Scientist: A phenylalanine, its greasy ring set on a helix next to a tyrosine, stands out at this site on our target, a bacterial thioesterase. The target sequence is: MYPYIRTAKSFLVDSFRTKISLTDTHISYLICWPWDIDMWGELNNGRALSLFDLGRHGFSLRAGLFSGYFRHKIHMPVAGVSVRYRHRIISFRRLEMRTRIIFHDERFLYFEQVVLLKDGRCAIQSLIRVAVVENAKLLCPKDAAKKVLGINLKLMRCPDWVKQWIKAEEQRSWPPELSK

The starting design, a 72-residue minibinder, is: GLIRRLDRYFMRFIRYYSMAYLYQQQLDRALDGDPDPEKVRRLRRKIRRAARKSARLARKILRLVAAIAASR

Folding the sequences together gives this model.
């Protein structure tokens, strides 16, 4: 029940804001509520992922990406996540979230998202690998941007830390050894 | 149920918002090129219609959220 209220409010607030481009940073604000807290007295790690989803929803709304879903049945599922937790977040903290596309390649979009405390310290950073899917097949992000928005998505330099993460992911076999 | 209805209203709200976005893109292109006054008027009407529909759905969503909160 609560996630639906939070989601509803987030979408409505973002719908009144100016449009952005795919190269902009979407800034959003949220409050850590008591029900977001785990048994250790800090923001639940899984709840943090749900808050990141809201940030990408707002980015997607303001950038016009939801038109791809309704016109072309294009979906953007999360394919991988890396998160760093550096500061505790307790109840009633006002938080600033920043969401941007940091890189894209032939298969994926890469979002970077951060949660900032009121004093400016970064409490959480994430890298979110997102697939673009049309008719059950991967669609190159460059082609998707052209189809959905009519723009040519420019090449982006891959930050070294993202490049190394991608390389590490390439070494992980599927299915994983533990599932055997 | 109330949650399924809320989700349906959200999908409709996002749909009309997205329609308004696309019509605005078309309007911007039309104004940048060789503008046809009748096409411009048509696009402006479509934007207003989509915006009114999204606003109506936003009110329905707010009322439904309030009803869910009151039932706690």
């Amino acid at each position: 029940m609560y996630p639906y209220i939070r989601t509803a409010k987030s979408f409505l607030v973002d719908s009144f804001r100016t449009k952005i481009s795919l190269t902009d940073t979407h800034i959003s604000y949220l409050i850590c509520w008591p029900w977001d807290i785990d048994m250790w007295g800090e923001l639940n790690n899984g709840r943090a992922l749900s808050l990141f989803d809201l940030g990408r929803h707002g980015f997607s709304l303001r950038a016009g990406l939801f038109s791809g879903y309704f016109r072309h049945k294009i979906h953007m599922p999360v394919a991988g996540v890396s998160v760093r937790y550096r500061h505790r977040i307790i109840s009633f903290r006002r938080l600033e979230m920043r969401t941007r596309i940091i890189f894209h390649d032939e298969r994926f979009l890469y979002f970077e998202q951060v949660v900032l405390l009121k004093d400016g310290r970064c409490a959480i950073q994430s890298l979110i690998r997102v697939a673009v899917v049309e008719n059950a097949k991967l669609l190159c992000p460059k082609d998707a941007a052209k189809k959905v928005l009519g723009i040519n998505l420019k090449l982006m330099r891959c930050p070294d830390w993202v490049k190394q993460w991608i390389k590490a992911e390439e070494q992980r076999s599927w299915p994983p050894e533990l599932s055997k | 149920g109330l949650i399924r209805r809320l989700d349906r209203y959200f999908m409709r709200f996002i749909r009309y918002y997205s329609m308004a976005y696309l019509y605005q893109q078309q309007l911007d292109r039309a104004l940048d090129g060789d503008p046809d006054p009748e096409k411009v008027r048509r696009l402006r009407r479509k934007i207003r219609r989509a915006a009114r529909k999204s606003a109506r759905l936003a009110r329905k969503i707010l009322r439904l959220v309030a009803a869910i909160a009151a039932s706690r």

Colleague: The structures and binding effects we discuss are all inferred by computation, not observed. The starting design has no reliable placement on the target, so we cannot assign it any contacts.

Scientist: What does Y17F, in the binder's first helix, do?

Colleague: It underperforms the start in silico. The mutation removes only a hydroxyl, but with neither version confidently placed, the reason is unclear.

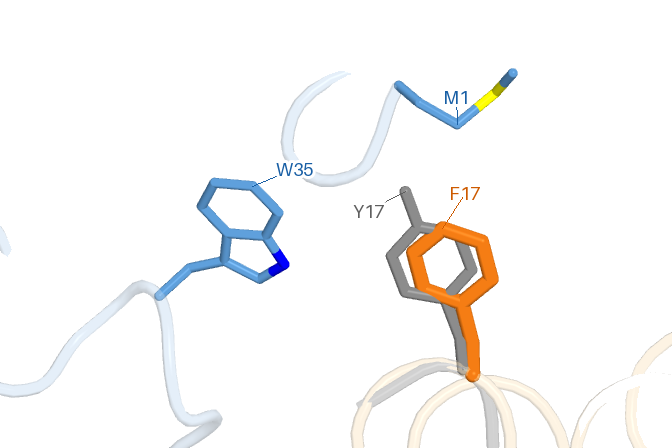
Y17F near target M1 and W35, with the old binder laid onto the new pose; close-ups show old side chains gray, new ones orange and target residues blue. The close-ups each come from a single predicted structure, whose polar contacts are dashed; the text follows the consensus of the predictions, so the two can differ.

Scientist: And Y21R, one turn along?

Colleague: Y21 has no known partners, and replacing it with arginine is computed to be unfavorable. The binder still finds no dependable pose. A flexible, charged side chain may suit this position less than a ring.

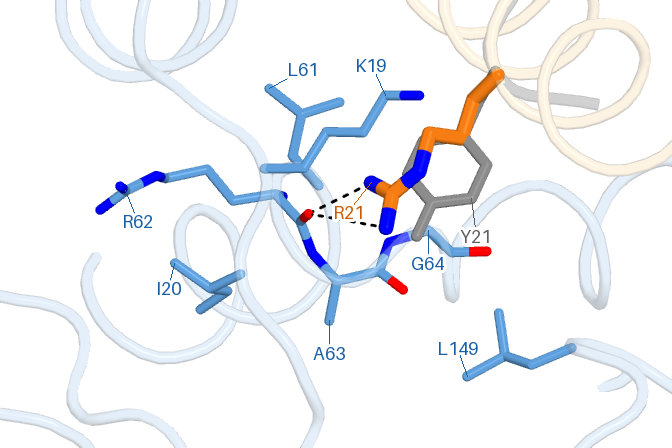
Y21R with target K19, A63 and G64 among the surrounding residues.

Scientist: What about F13N in the first helix together with V65S in the second?

Colleague: This design is predicted to bind more weakly than the start, and its position remains uncertain. Both mutations trade a hydrophobic side chain for a polar one, which could remove packing surface, but their effects cannot be separated.

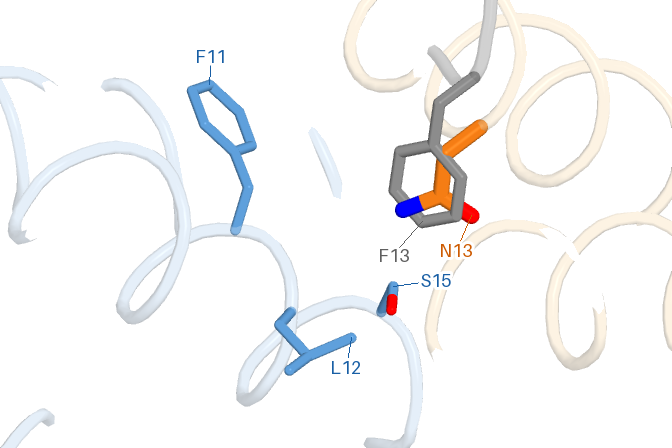
F13N beside target F11, L12 and S15.

Scientist: Next is I3L, near the binder's amino terminus.

Colleague: It is predicted to be tolerated, with essentially no change and still no settled pose. The two side chains are similar in size and greasiness. The start remains the running best.

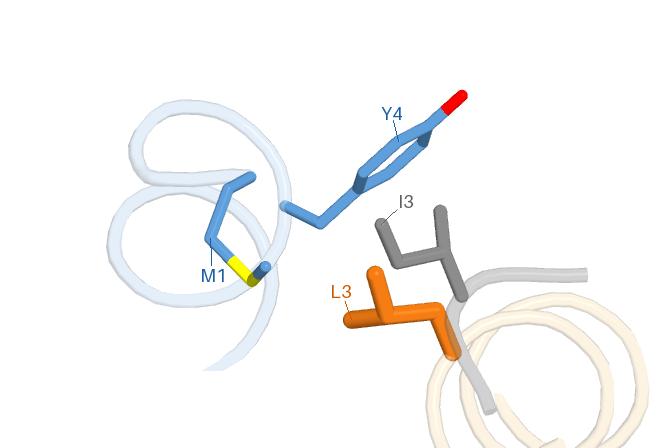
I3L beside target M1 and Y4.

Scientist: How does Y21F fare?

Colleague: It outperforms the start in silico, and the binder now takes a definite position. F21 rests against target K19, A63 and G64. Alanine, glycine and the hydrocarbon stem of lysine can make a shallow seat for a ring. I infer that this seat prefers a nonpolar occupant, which would account for both tyrosine and arginine doing less well. Y21F is carried forward as the running best.

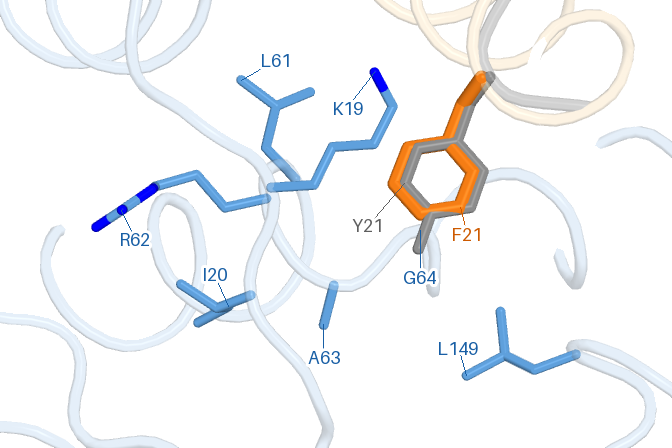
Y21F among target K19, A63, G64 and their neighbors.

Scientist: On that background, what happens with V65K?

Colleague: Binder V65, in the second helix, lies against target I5. Lysine there is predicted to be damaging, and the pose becomes uncertain. Putting a charge beside isoleucine probably spoils a hydrophobic contact. The earlier design containing V65S is consistent with that, though it doesn't isolate the position.

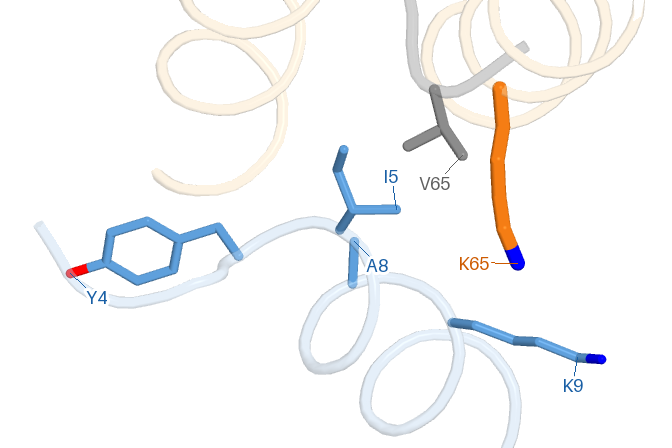
V65K near target Y4, I5, A8 and K9.

Scientist: And F10Y, back in the first helix?

Colleague: Binder F10 nestles against target T7, A8 and F11. With tyrosine, the design underperforms the running best in silico and has no trustworthy placement. The added hydroxyl may lack room or a hydrogen-bond partner in this largely nonpolar spot.

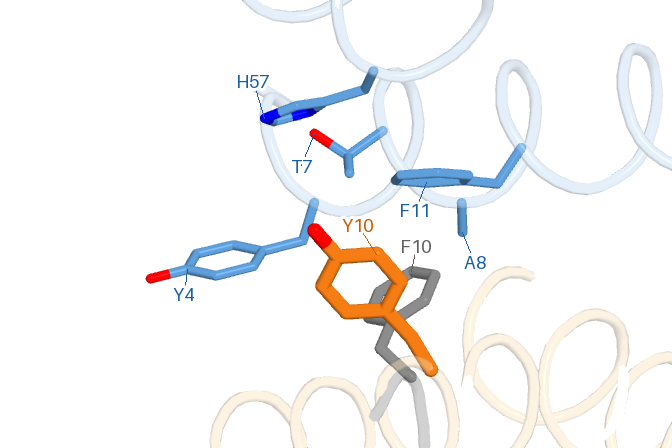
F10Y beside target T7, A8 and F11.

Scientist: Suppose F10Y comes with Q25A.

Colleague: F10 has those same partners, while binder Q25 hydrogen-bonds to the backbone of target L149. The pair is predicted to bind far more weakly than the running best, with no clear pose. The drop exceeds that of F10Y alone, suggesting that Q25 contributes. Alanine has no side-chain amide with which to keep the bond.

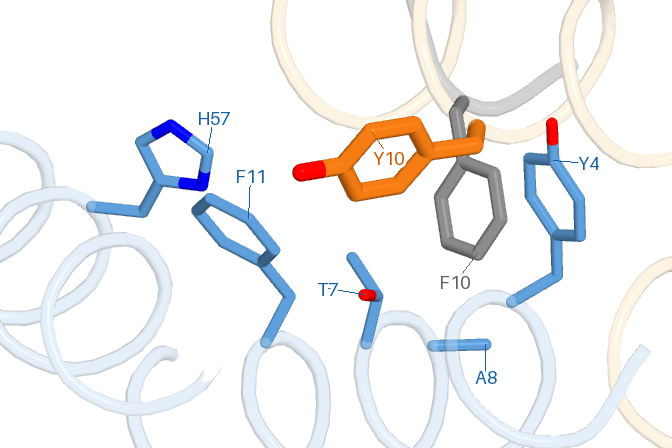
F10Y, from the design also carrying Q25A, near target T7, A8 and F11.

Scientist: What do Y17M and L22Q do together?

Colleague: In the running best, binder Y17 leans on target S15 and L61, and binder L22 on target S67 and R71. Changing both is computed to be strongly unfavorable, and the placement is lost. Methionine gives up the ring and hydroxyl, while glutamine makes a nonpolar contact polar. Either could be responsible, although Y17F also fared poorly in the starting design.

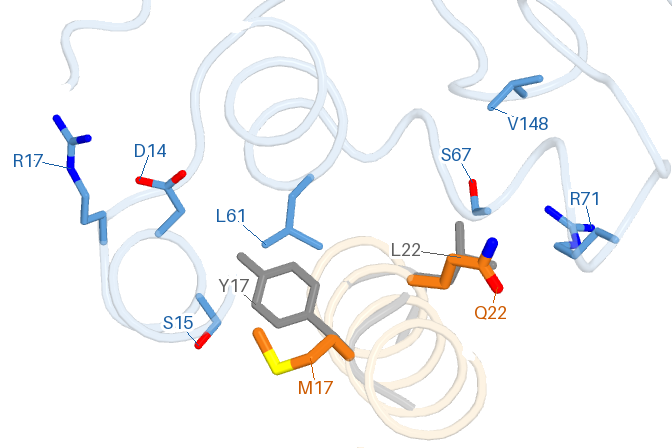
Y17M and L22Q near target S15, L61, S67 and R71, with the variant laid onto the earlier pose.

Scientist: And S18R with L22Y?

Colleague: Binder S18 and L22 both meet target S67, with L22 also reaching R71. This design underperforms by a wide margin in silico and cannot be placed with confidence. Both replacements are bulkier and might crowd the target helix, but neither can be singled out.

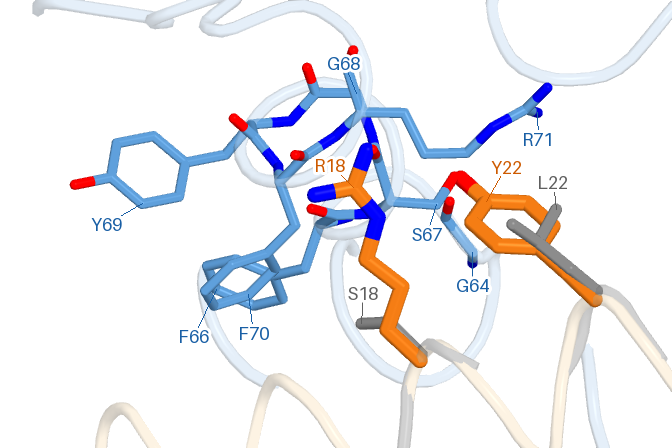
S18R and L22Y near target S67, F70 and R71, with the variant laid onto the earlier pose.

Scientist: What about S18E alone?

Colleague: It replaces the serine touching target S67, and is predicted to be severely damaging. No reliable pose remains. Glutamate is longer and charged, and may not fit where the helices approach each other.

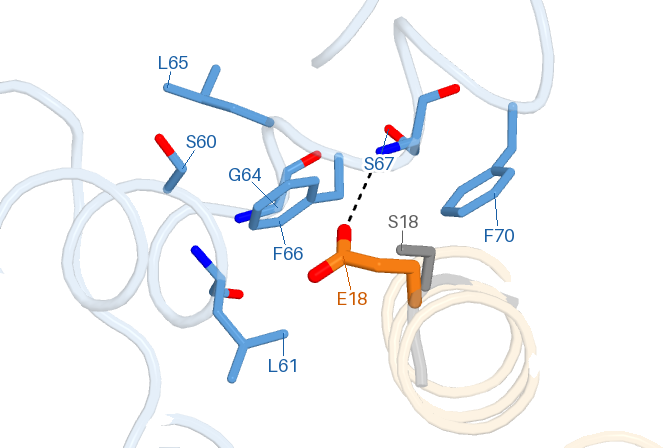
S18E among target G64, F66, S67 and F70.

Scientist: Then S18A?

Colleague: Starting from that same contact with target S67, alanine is predicted to bind much more weakly too, again without a firm placement. Crowding cannot be the whole explanation, since alanine is smaller. Serine's combination of small size and a hydroxyl may matter, but its modelled contact includes no hydrogen bond, so that is conjecture.

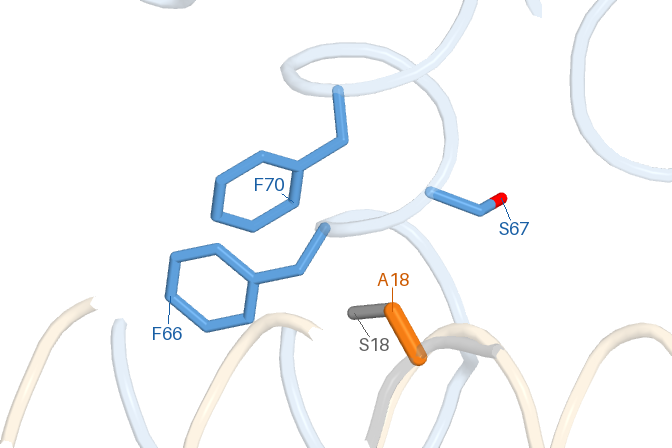
S18A beside target F66, S67 and F70.

Scientist: What does R15K do?

Colleague: Binder R15 lies along target F70, the phenylalanine you began with. Lysine is computed to be about neutral. It keeps the F70 contact, perhaps because both side chains offer the ring a hydrocarbon stem. The running best still carries only Y21F.

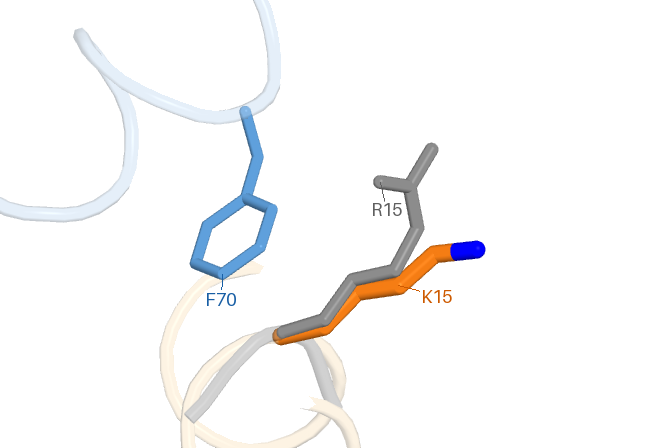
R15K beside target F70.

Scientist: And R15E combined with A58K?

Colleague: Binder R15 contacts target F70, while A58, in the binder's second helix, only grazes target L12. The combination is computed to be unfavorable and leaves the pose unresolved. Lysine might intrude on the greasy surface around L12, or the charge reversal at 15 might matter. This design cannot distinguish them.

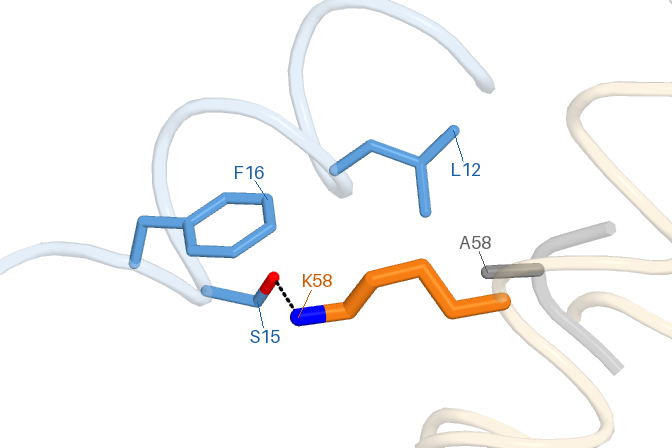
A58K, from the design also carrying R15E, near target L12, S15 and F16.

Scientist: How about F10M with R15E?

Colleague: Binder F10 sits against target T7, A8 and F11, and R15 against target F70. This design greatly outperforms the running best in silico, and both mutations are kept. M10 contacts target A8 and F11 but not T7, and E15 still meets F70. Flexible, nonpolar methionine may fit better than either aromatic ring, though neither mutation appears alone, so the credit belongs to the pair. Contact with F70 evidently needs no positive charge, which points tentatively to A58K as the liability in the previous design.

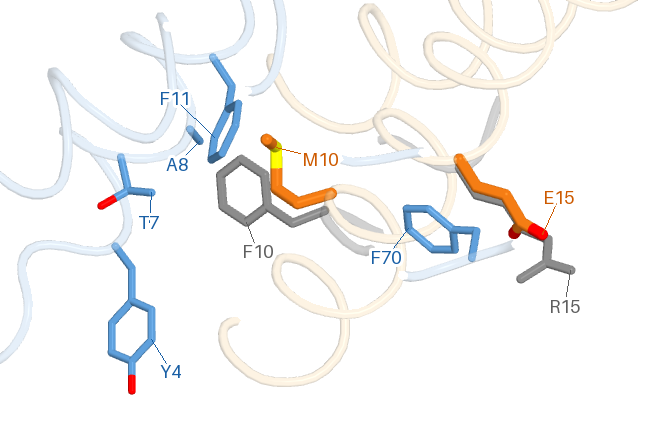
F10M and R15E with target A8, F11 and F70 among the nearby residues.

Scientist: Which design is best overall?

Colleague: The one carrying F10M, R15E and Y21F. It has a confidently modelled interface and is predicted to bind far more tightly than the start. Its sequence is: GLIRRLDRYMMRFIEYYSMAFLYQQQLDRALDGDPDPEKVRRLRRKIRRAARKSARLARKILRLVAAIAASR

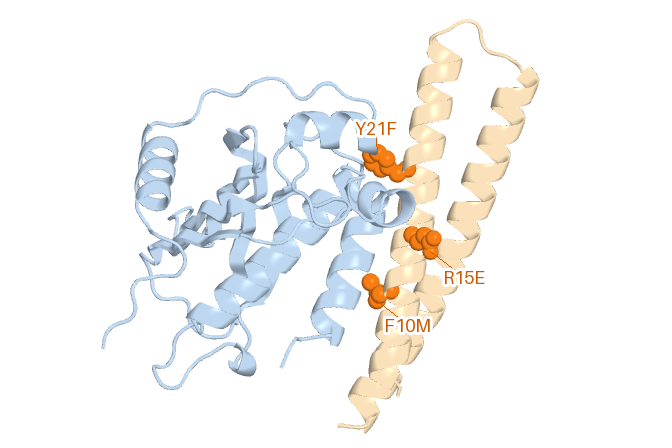
The final complex, with the target pale blue, the binder pale orange and side chains that differ from the start shown as orange spheres.

Scientist: So what does this target want from a binder?

Colleague: The predictions favor a largely hydrophobic face on the binder's first helix. I3, L6, M10 and F13 cover target Y4, A8, F11, L12 and S15, while binder M11 and I14 reach target Y69, F66 and F70. From the second helix, I61 and L62 meet target L12, and V65 and I68 meet target I5. At the polar end, binder Q25 hydrogen-bonds to the target backbone at L149, and R29 does so at L149 and G150. Several of these roles rest on the modelled structure alone.

The comparisons favor phenylalanine at binder position 21, serine at 18, and methionine at 10 paired with glutamate at 15. They also support keeping Y17, Q25 and, less directly, L22, while positions 3 and 15 appear to accept conservative swaps. They argue against tyrosine at 10 or 21, a positive charge at 21, 65 or possibly 58, and either enlarging or trimming the serine that faces target S67.